# Substitutions in a nanobody against NAD(P)H-dependent oxidoreductase subunit E

The target is bacterial NAD(P)H-dependent oxidoreductase subunit E: MSKQFSKEKMDEYEEILTHFPNKKAALLPTLRLVEEEFGYVDTEGCKLVADLLGLSPAYVYGVLTFYTHYNREWHGR

The starting nanobody, numbered sequentially along its chain: QVQLQESGGGLVQPGGSLRLSCTASESFSTIHAMGWYRQISGKERELVARIRLKYGTTDYSDSVKGRFTITRDNTKNTVYLQMNSLKRGDTAVYYCNAIDLDRDLIENIWGQGTQVTVSS

Modelled complex:
């Protein structure tokens, strides 16, 4: 099932875009929005973020997997 | 960097209509959103209307809902703001805005501004 941000989260995403100078710097903040919206980040969430930022899904998934493997507070919020 | 070419402003009587145009120098394929903000004299710049180009969804400020309509023409890389039932309170400089993700950078791009004056 394709995931899409609600209006509220899309507004927050657009605010992120005004605060970060490049796509990769906006990546983790945007993934945090996916977790806030859906409760978790799965492959469909990674595809959503990749589509929004114009990054490859493999790149997004690689960053997420590496980051969550080494940082438990991401999952615990 | 994407450049924005604006047109369409002017002087109109209350109840009248105008259409603003904003043309992007590059394809819409990498632009997240385009739209207009306005600055009423003495106030902060505020969102008027926005269209998210990948998703087709639109957003309007409460003060213009039902009166203004944002549309796009992908073949001309142009968005339009149809402004109907204009009121004196709509008098402002209208700025086209685009958020472009074409390269590694995030670019928040502004037009030069177009004066709209509603006066009897």

Every structure and every effect on binding described here is predicted by computation, not measured.

## K54Y/Y55D/D104F

What does K54Y/Y55D/D104F do to the starting nanobody, the first parent? In CDR2, K54 forms a salt bridge with target D51, while Y55 hydrogen-bonds to it and rests against target M10 and L52. In CDR3, D104 shares a backbone hydrogen bond with target K23.

The modelled interface deteriorates sharply, leaving no reliable pose. Removing a positive charge and adding a negative one near target D51 may turn attraction into repulsion.

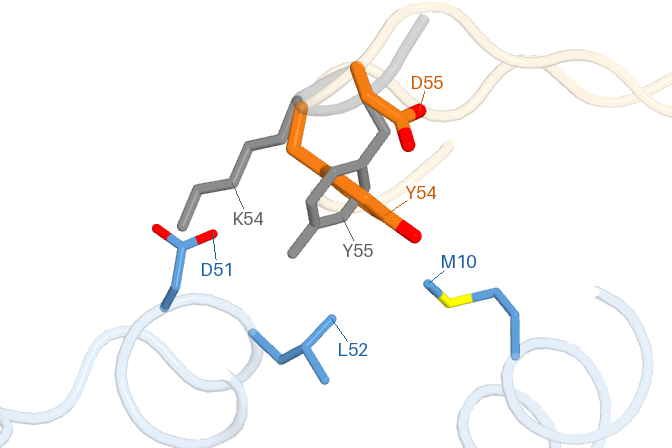
Y55D and K54Y are overlaid near target M10, D51 and L52, with old side chains gray, new ones orange and target residues blue. Each close-up shows one of several predicted models, with close polar atoms joined by dashes; the description keeps to bonds found in a majority of the models.

## D59V/L105R/I106V

How does D59V/L105R/I106V fare? Binder D59 pairs with target K7 but lies near the like-charged D11. Binder L105 grazes the target's P21–K23 loop, while I106 nestles against target L17 and F20–K23.

This variant cannot be placed confidently, and the modelled interface deteriorates greatly. Shorter packing at 106 or the lost salt bridge could be responsible.

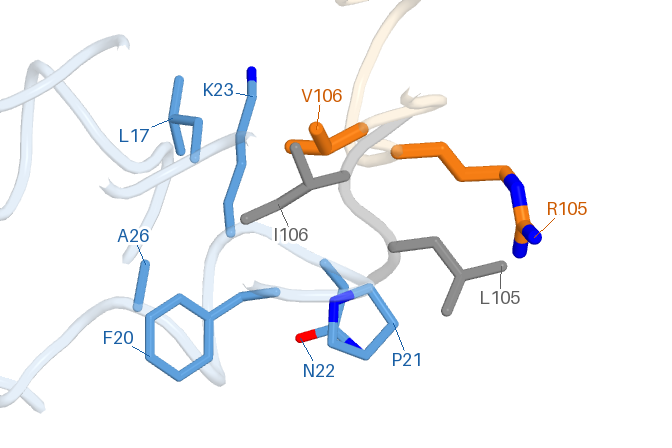
I106V and L105R appear beside target L17 and F20–K23.

## H32Y/R52Y/I99F

What follows from the aromatic substitutions H32Y/R52Y/I99F? In CDR1, H32 contacts target Y13, E14 and L17. Binder R52 forms salt bridges with target D11 and E14, and I99 touches target L17.

A steep deterioration of the modelled interface follows, with no trustworthy pose. Tyrosine lacks arginine's positive charge, which probably matters against this acidic helix.

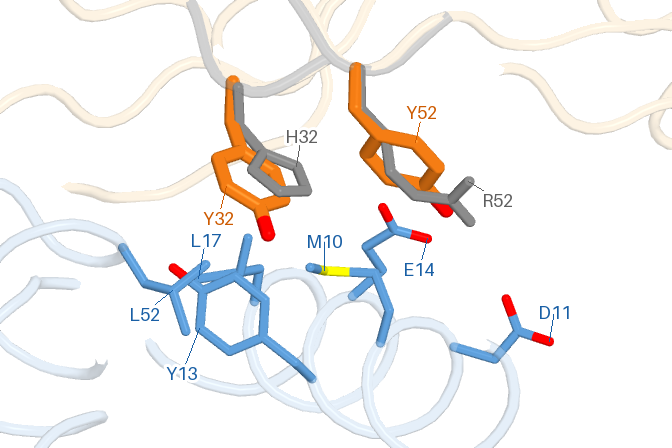
H32Y and R52Y are overlaid near target D11, Y13, E14 and L17.

## H32Y/K54L/L105F

What about H32Y/K54L/L105F? Binder H32 hydrogen-bonds to target E14, K54 pairs with target D51, and L105 skims the target loop.

The modelled interface deteriorates severely, and new contacts cannot be assigned. Tyrosine may be too bulky at 32, though its effect is not isolated.

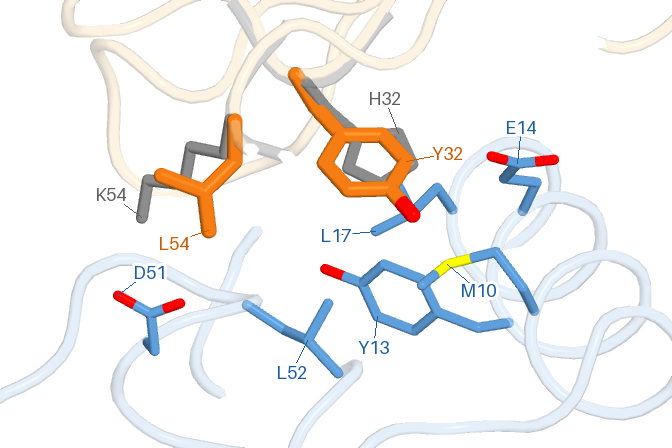
H32Y and K54L are overlaid near target E14, L17 and D51.

## A33V/R52K/K54G

What comes of A33V/R52K/K54G? Binder A33 has no lasting target contact, R52 touches target M10 and pairs with D11 and E14, and K54 pairs with target D51.

The modelled interface improves, and this variant becomes the parent. V33 now presses against target E14, to which the G54 backbone hydrogen-bonds. K52 lies along target D11, E14 and E15, bonding to the D11 backbone and forming a salt bridge with E15.

Unchanged residues adjust too. Binder R50 switches from target E14 to E15, Y55 gains packing against target S6 and K7, and H32 loses its contact with target Y13 and its bond to E14. CDR2 appears to reseat on the helix, perhaps helped by glycine's flexibility, but the credit belongs to the set.

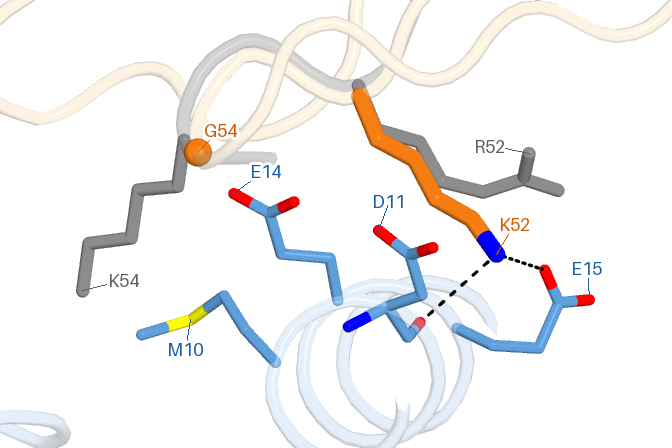
R52K and K54G are overlaid near target M10, D11, E14 and E15.

## V33I/L105E/I106P

How does this parent respond to V33I/L105E/I106P? Its V33 touches target E14, L105 brushes the target loop, and I106 packs there while sharing a backbone hydrogen bond with target P21.

The modelled interface deteriorates drastically, with no dependable pose. Proline has no backbone NH to donate, so it plausibly disrupts that pairing.

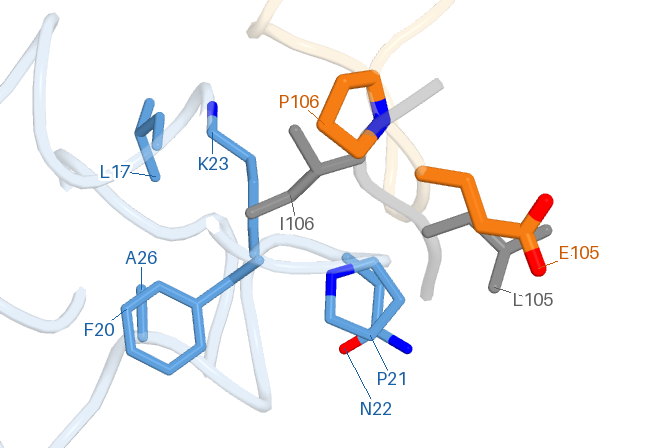
I106P and L105E appear beside target L17 and F20–K23.

## L53V/Y55H/L101F

What is the effect of L53V/Y55H/L101F? Binder L53 only grazes target E14. Y55 bonds to the target's F5 backbone and lies against S6, K7 and M10, while L101 meets target L17, K23 and L53.

Confidence in the pose is lost as the modelled interface deteriorates heavily. Histidine may fall short of tyrosine's reach, and phenylalanine may crowd the site leucine fills.

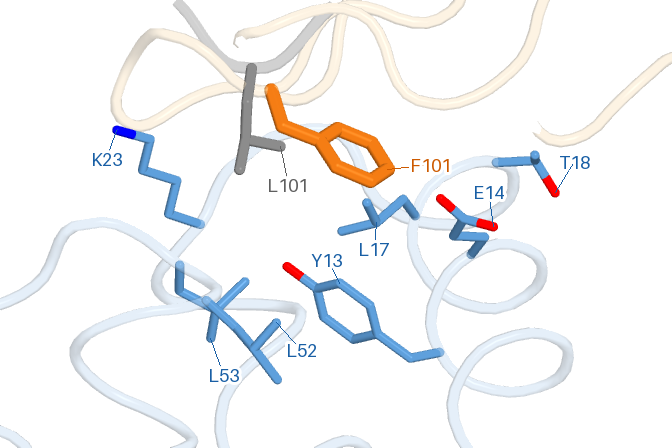
L101F is overlaid near target L17, K23 and L53.

## H32M/I106H

What happens with H32M/I106H? Binder H32 rests on target E14 and L17, and I106 sits between target L17 and the adjoining loop.

The modelled interface deteriorates markedly, and no clear pose emerges. A polar ring is probably a poor replacement for isoleucine beside target L17 and F20.

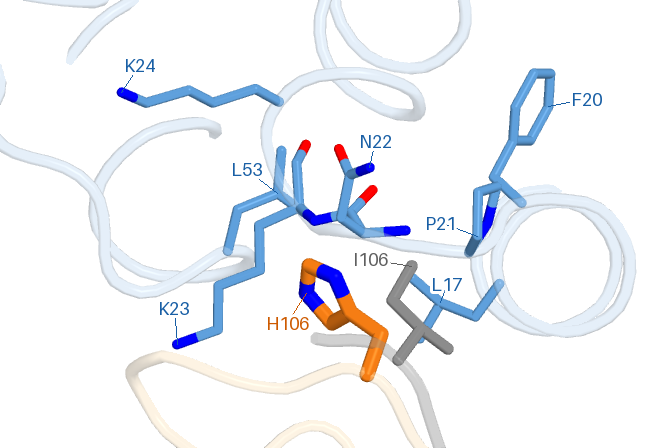
I106H is overlaid near target L17 and F20–K24.

## Y55T/D104Y

Where does Y55T/D104Y lead? Binder Y55 reaches target F5, S6, K7 and M10, while D104 bonds to target K23 through their backbones.

It leads to a large deterioration of the modelled interface and an uncertain placement. Threonine keeps a hydroxyl but likely cannot span the same distance as tyrosine.

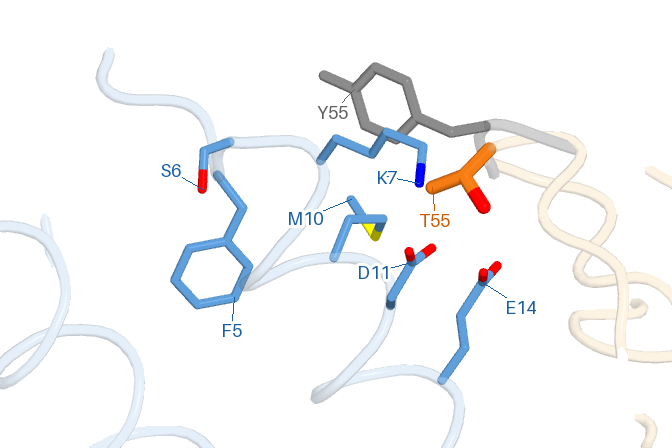
Y55T is overlaid near target F5, S6, K7 and M10.

## R50H/I99N/R103Q

What does R50H/I99N/R103Q change? Binder R50 pairs with target E15, I99 touches target L17, and the R103 backbone bonds to target K23.

The modelled interface deteriorates greatly, without a credible pose. Mostly neutral histidine may forfeit the salt bridge, while asparagine brings a polar group to a hydrophobic contact.

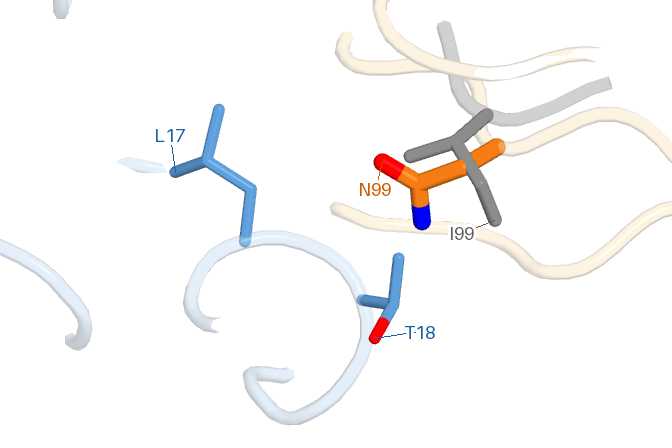
I99N appears beside target L17 and T18.

## G54R/L105F

How does G54R/L105F turn out? The binder's G54 backbone hydrogen-bonds to target E14, and L105 lies at the edge of the target loop.

The pose becomes unreliable, and the modelled interface deteriorates sharply. Although arginine complements an acidic helix in charge, it may disturb the close backbone approach that glycine permits.

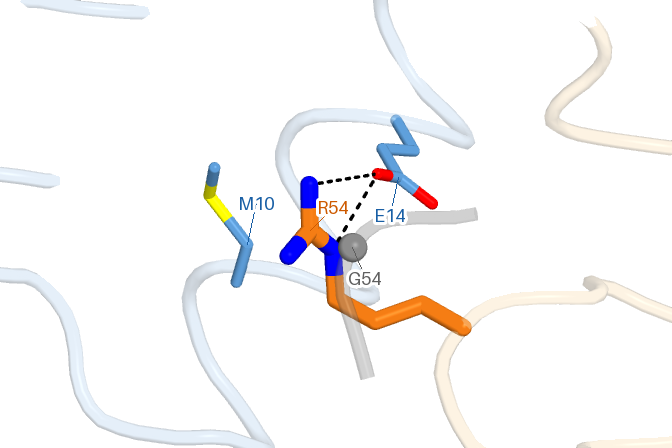
G54R appears beside target M10 and E14.

## H32F/I99V/I106F

What results from H32F/I99V/I106F? All three parent residues touch target L17, with H32 also reaching target E14 and I106 the target loop.

The modelled interface deteriorates severely, leaving contacts undetermined. All the replacements are hydrophobic, which suggests that shape also matters around target L17.

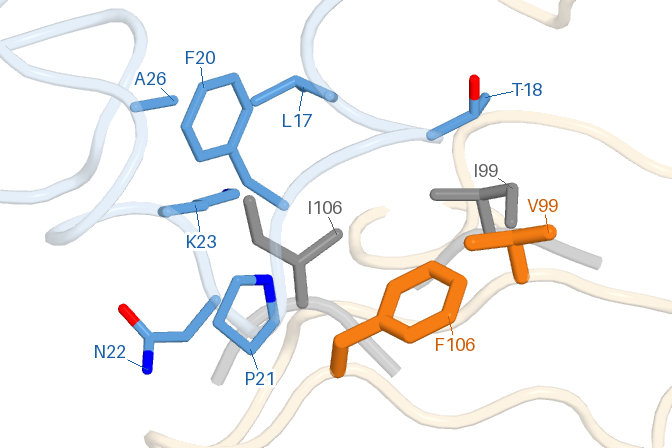
I106F and I99V appear beside target L17, T18 and F20–K23.

## K52R/Y55L/L105I

What does K52R/Y55L/L105I bring? Binder K52 pairs with target E15, Y55 bonds to the target's F5 backbone, and L105 lightly meets the target loop.

It brings a major deterioration of the modelled interface, with no settled pose. Leucine cannot make tyrosine's side-chain hydrogen bond, and arginine, though present at the start, may not suit the reseated CDR2.

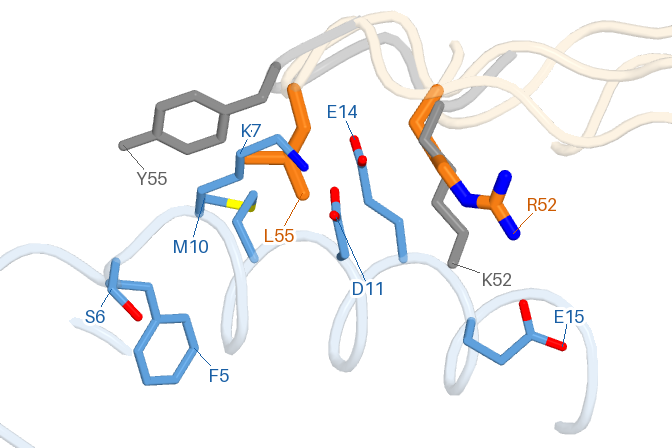
K52R and Y55L are overlaid near target F5, K7, D11 and E15.

## H32Q/L53M

How does the parent take H32Q/L53M? Its H32 lies against target E14 and L17, and its L53 scarcely reaches target E14.

The modelled interface improves, so both substitutions pass into the parent. Q32 keeps the packing against target L17 but not E14, the M53 backbone hydrogen-bonds to target E14, and binder L101 loses its packing against target L17. Since the new bond comes from the backbone, a subtle repositioning may explain the gain, which cannot be assigned to either substitution alone.

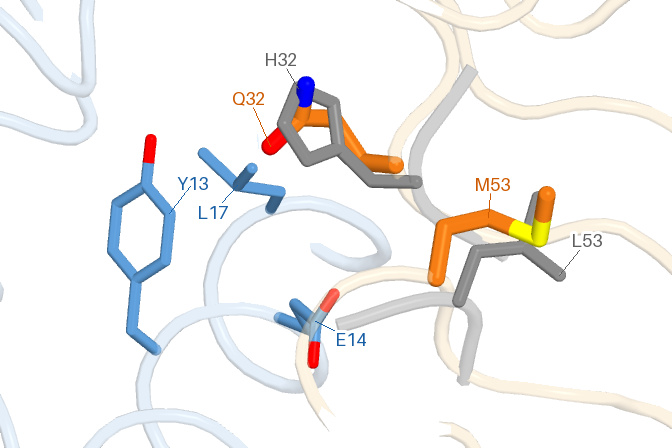
H32Q and L53M appear beside target Y13, E14 and L17.

## V33L/I99M

What happens under V33L/I99M? Binder V33 presses on target E14, while I99 now only brushes target L17 and T18.

The modelled interface deteriorates steeply. M99 gains packing against target L17 and T18, but L33 merely skims target E14 and T18. Valine's compact fit may be worth more than the added methionine contacts.

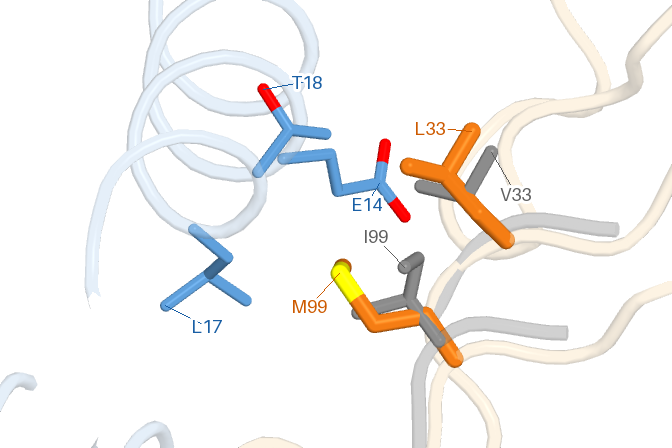
I99M and V33L appear beside target E14, L17 and T18.

## Q32Y/K52R/Y55L

How does Q32Y/K52R/Y55L compare with the parent? Binder Q32 touches target L17, K52 engages target D11, E14 and E15, and Y55 contacts target F5–K7 and M10.

No convincing pose remains, and the modelled interface deteriorates greatly. K52R/Y55L has now fared poorly with different companions, which casts suspicion on that pair, though the same holds for tyrosine at 32.

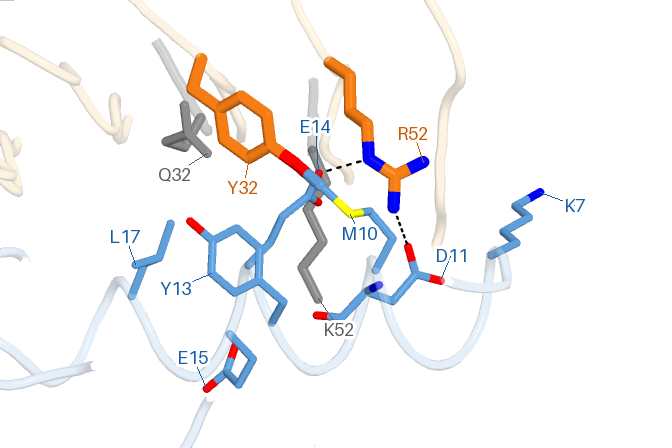
Q32Y and K52R appear beside target D11, E14, E15 and L17.

## V33P/Y55W

What does V33P/Y55W do? Binder V33 contacts target E14, and Y55 lies across target S6, K7 and M10 while bonding to the F5 backbone.

The modelled interface deteriorates drastically, and placement is uncertain. Tryptophan is larger than tyrosine and lacks its hydroxyl, while proline may distort CDR1, so either could contribute.

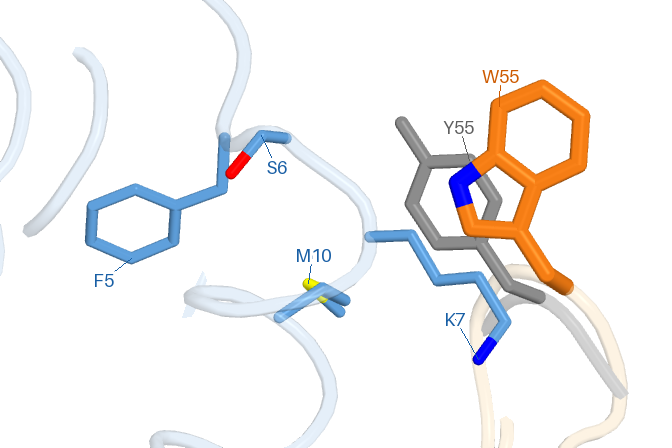
Y55W is overlaid near target F5, S6, K7 and M10.

## L101M/D102P/L105F

What comes of L101M/D102P/L105F in CDR3? Binder L101 rests against target K23 and L53, while D102 and L105 make only glancing contact with the target loop.

The modelled interface deteriorates by a wide margin. M101 keeps leucine's partners and adds target L17, P102 has no stable contact, and F105 stays peripheral. Binder I106 loses its packing against target K23. Proline may strain CDR3, but the contacts do not explain so large a decline.

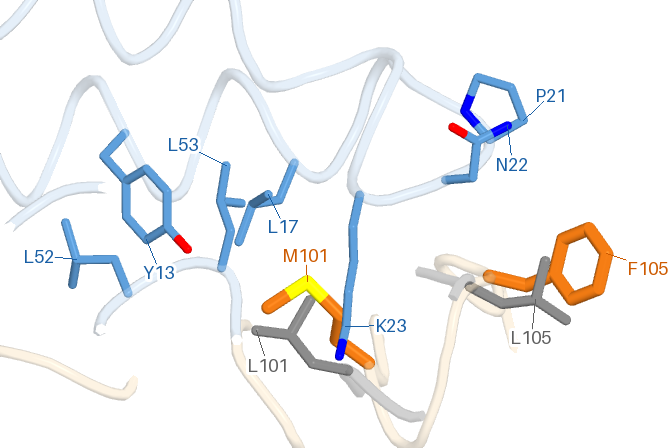
L101M and L105F appear beside target L17, P21–K23 and L53.

## The resulting design

Which design comes out best? It carries H32Q/A33V/R52K/L53M/K54G, and its confidently modelled interface is greatly improved over the start.

Its sequence is: QVQLQESGGGLVQPGGSLRLSCTASESFSTIQVMGWYRQISGKERELVARIKMGYGTTDYSDSVKGRFTITRDNTKNTVYLQMNSLKRGDTAVYYCNAIDLDRDLIENIWGQGTQVTVSS

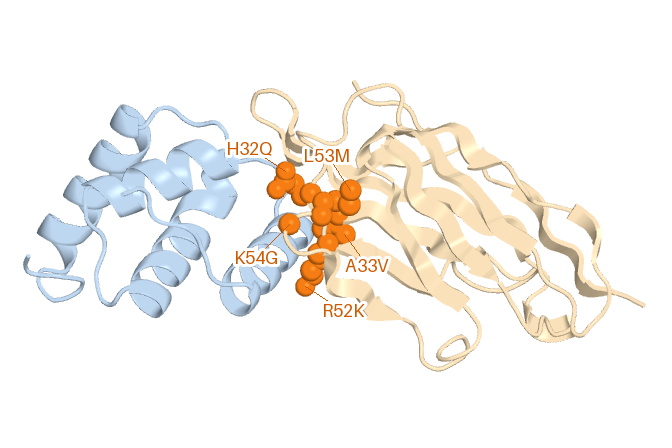
The whole complex shows the target in pale blue and the binder in pale orange, with side chains that differ from the start as orange spheres.

What does this target want from a binder? Along the target's acidic helix, the predictions favor positive side chains at binder R50 and K52, both paired with target E15. They also favor a close approach to target E14 by compact V33 and the backbones of M53 and G54. Binder Y55 supplies a ring and a hydroxyl for target F5–K7 and M10, while the small, polar T57 hydrogen-bonds to target K7 and D11.

Farther along, they favor Q32 against target L17, aliphatic L101 against target K23 and L53, and branched I106 against target L17 and F20–K23. The backbones of binder R103, D104 and I106 hold that loop through hydrogen bonds.

The predictions disfavor variants that replace Y55 or I106, put phenylalanine or tyrosine at 32, enlarge V33, or introduce proline into the binding loops. Those substitutions always come with others, so each is a caution rather than an isolated effect.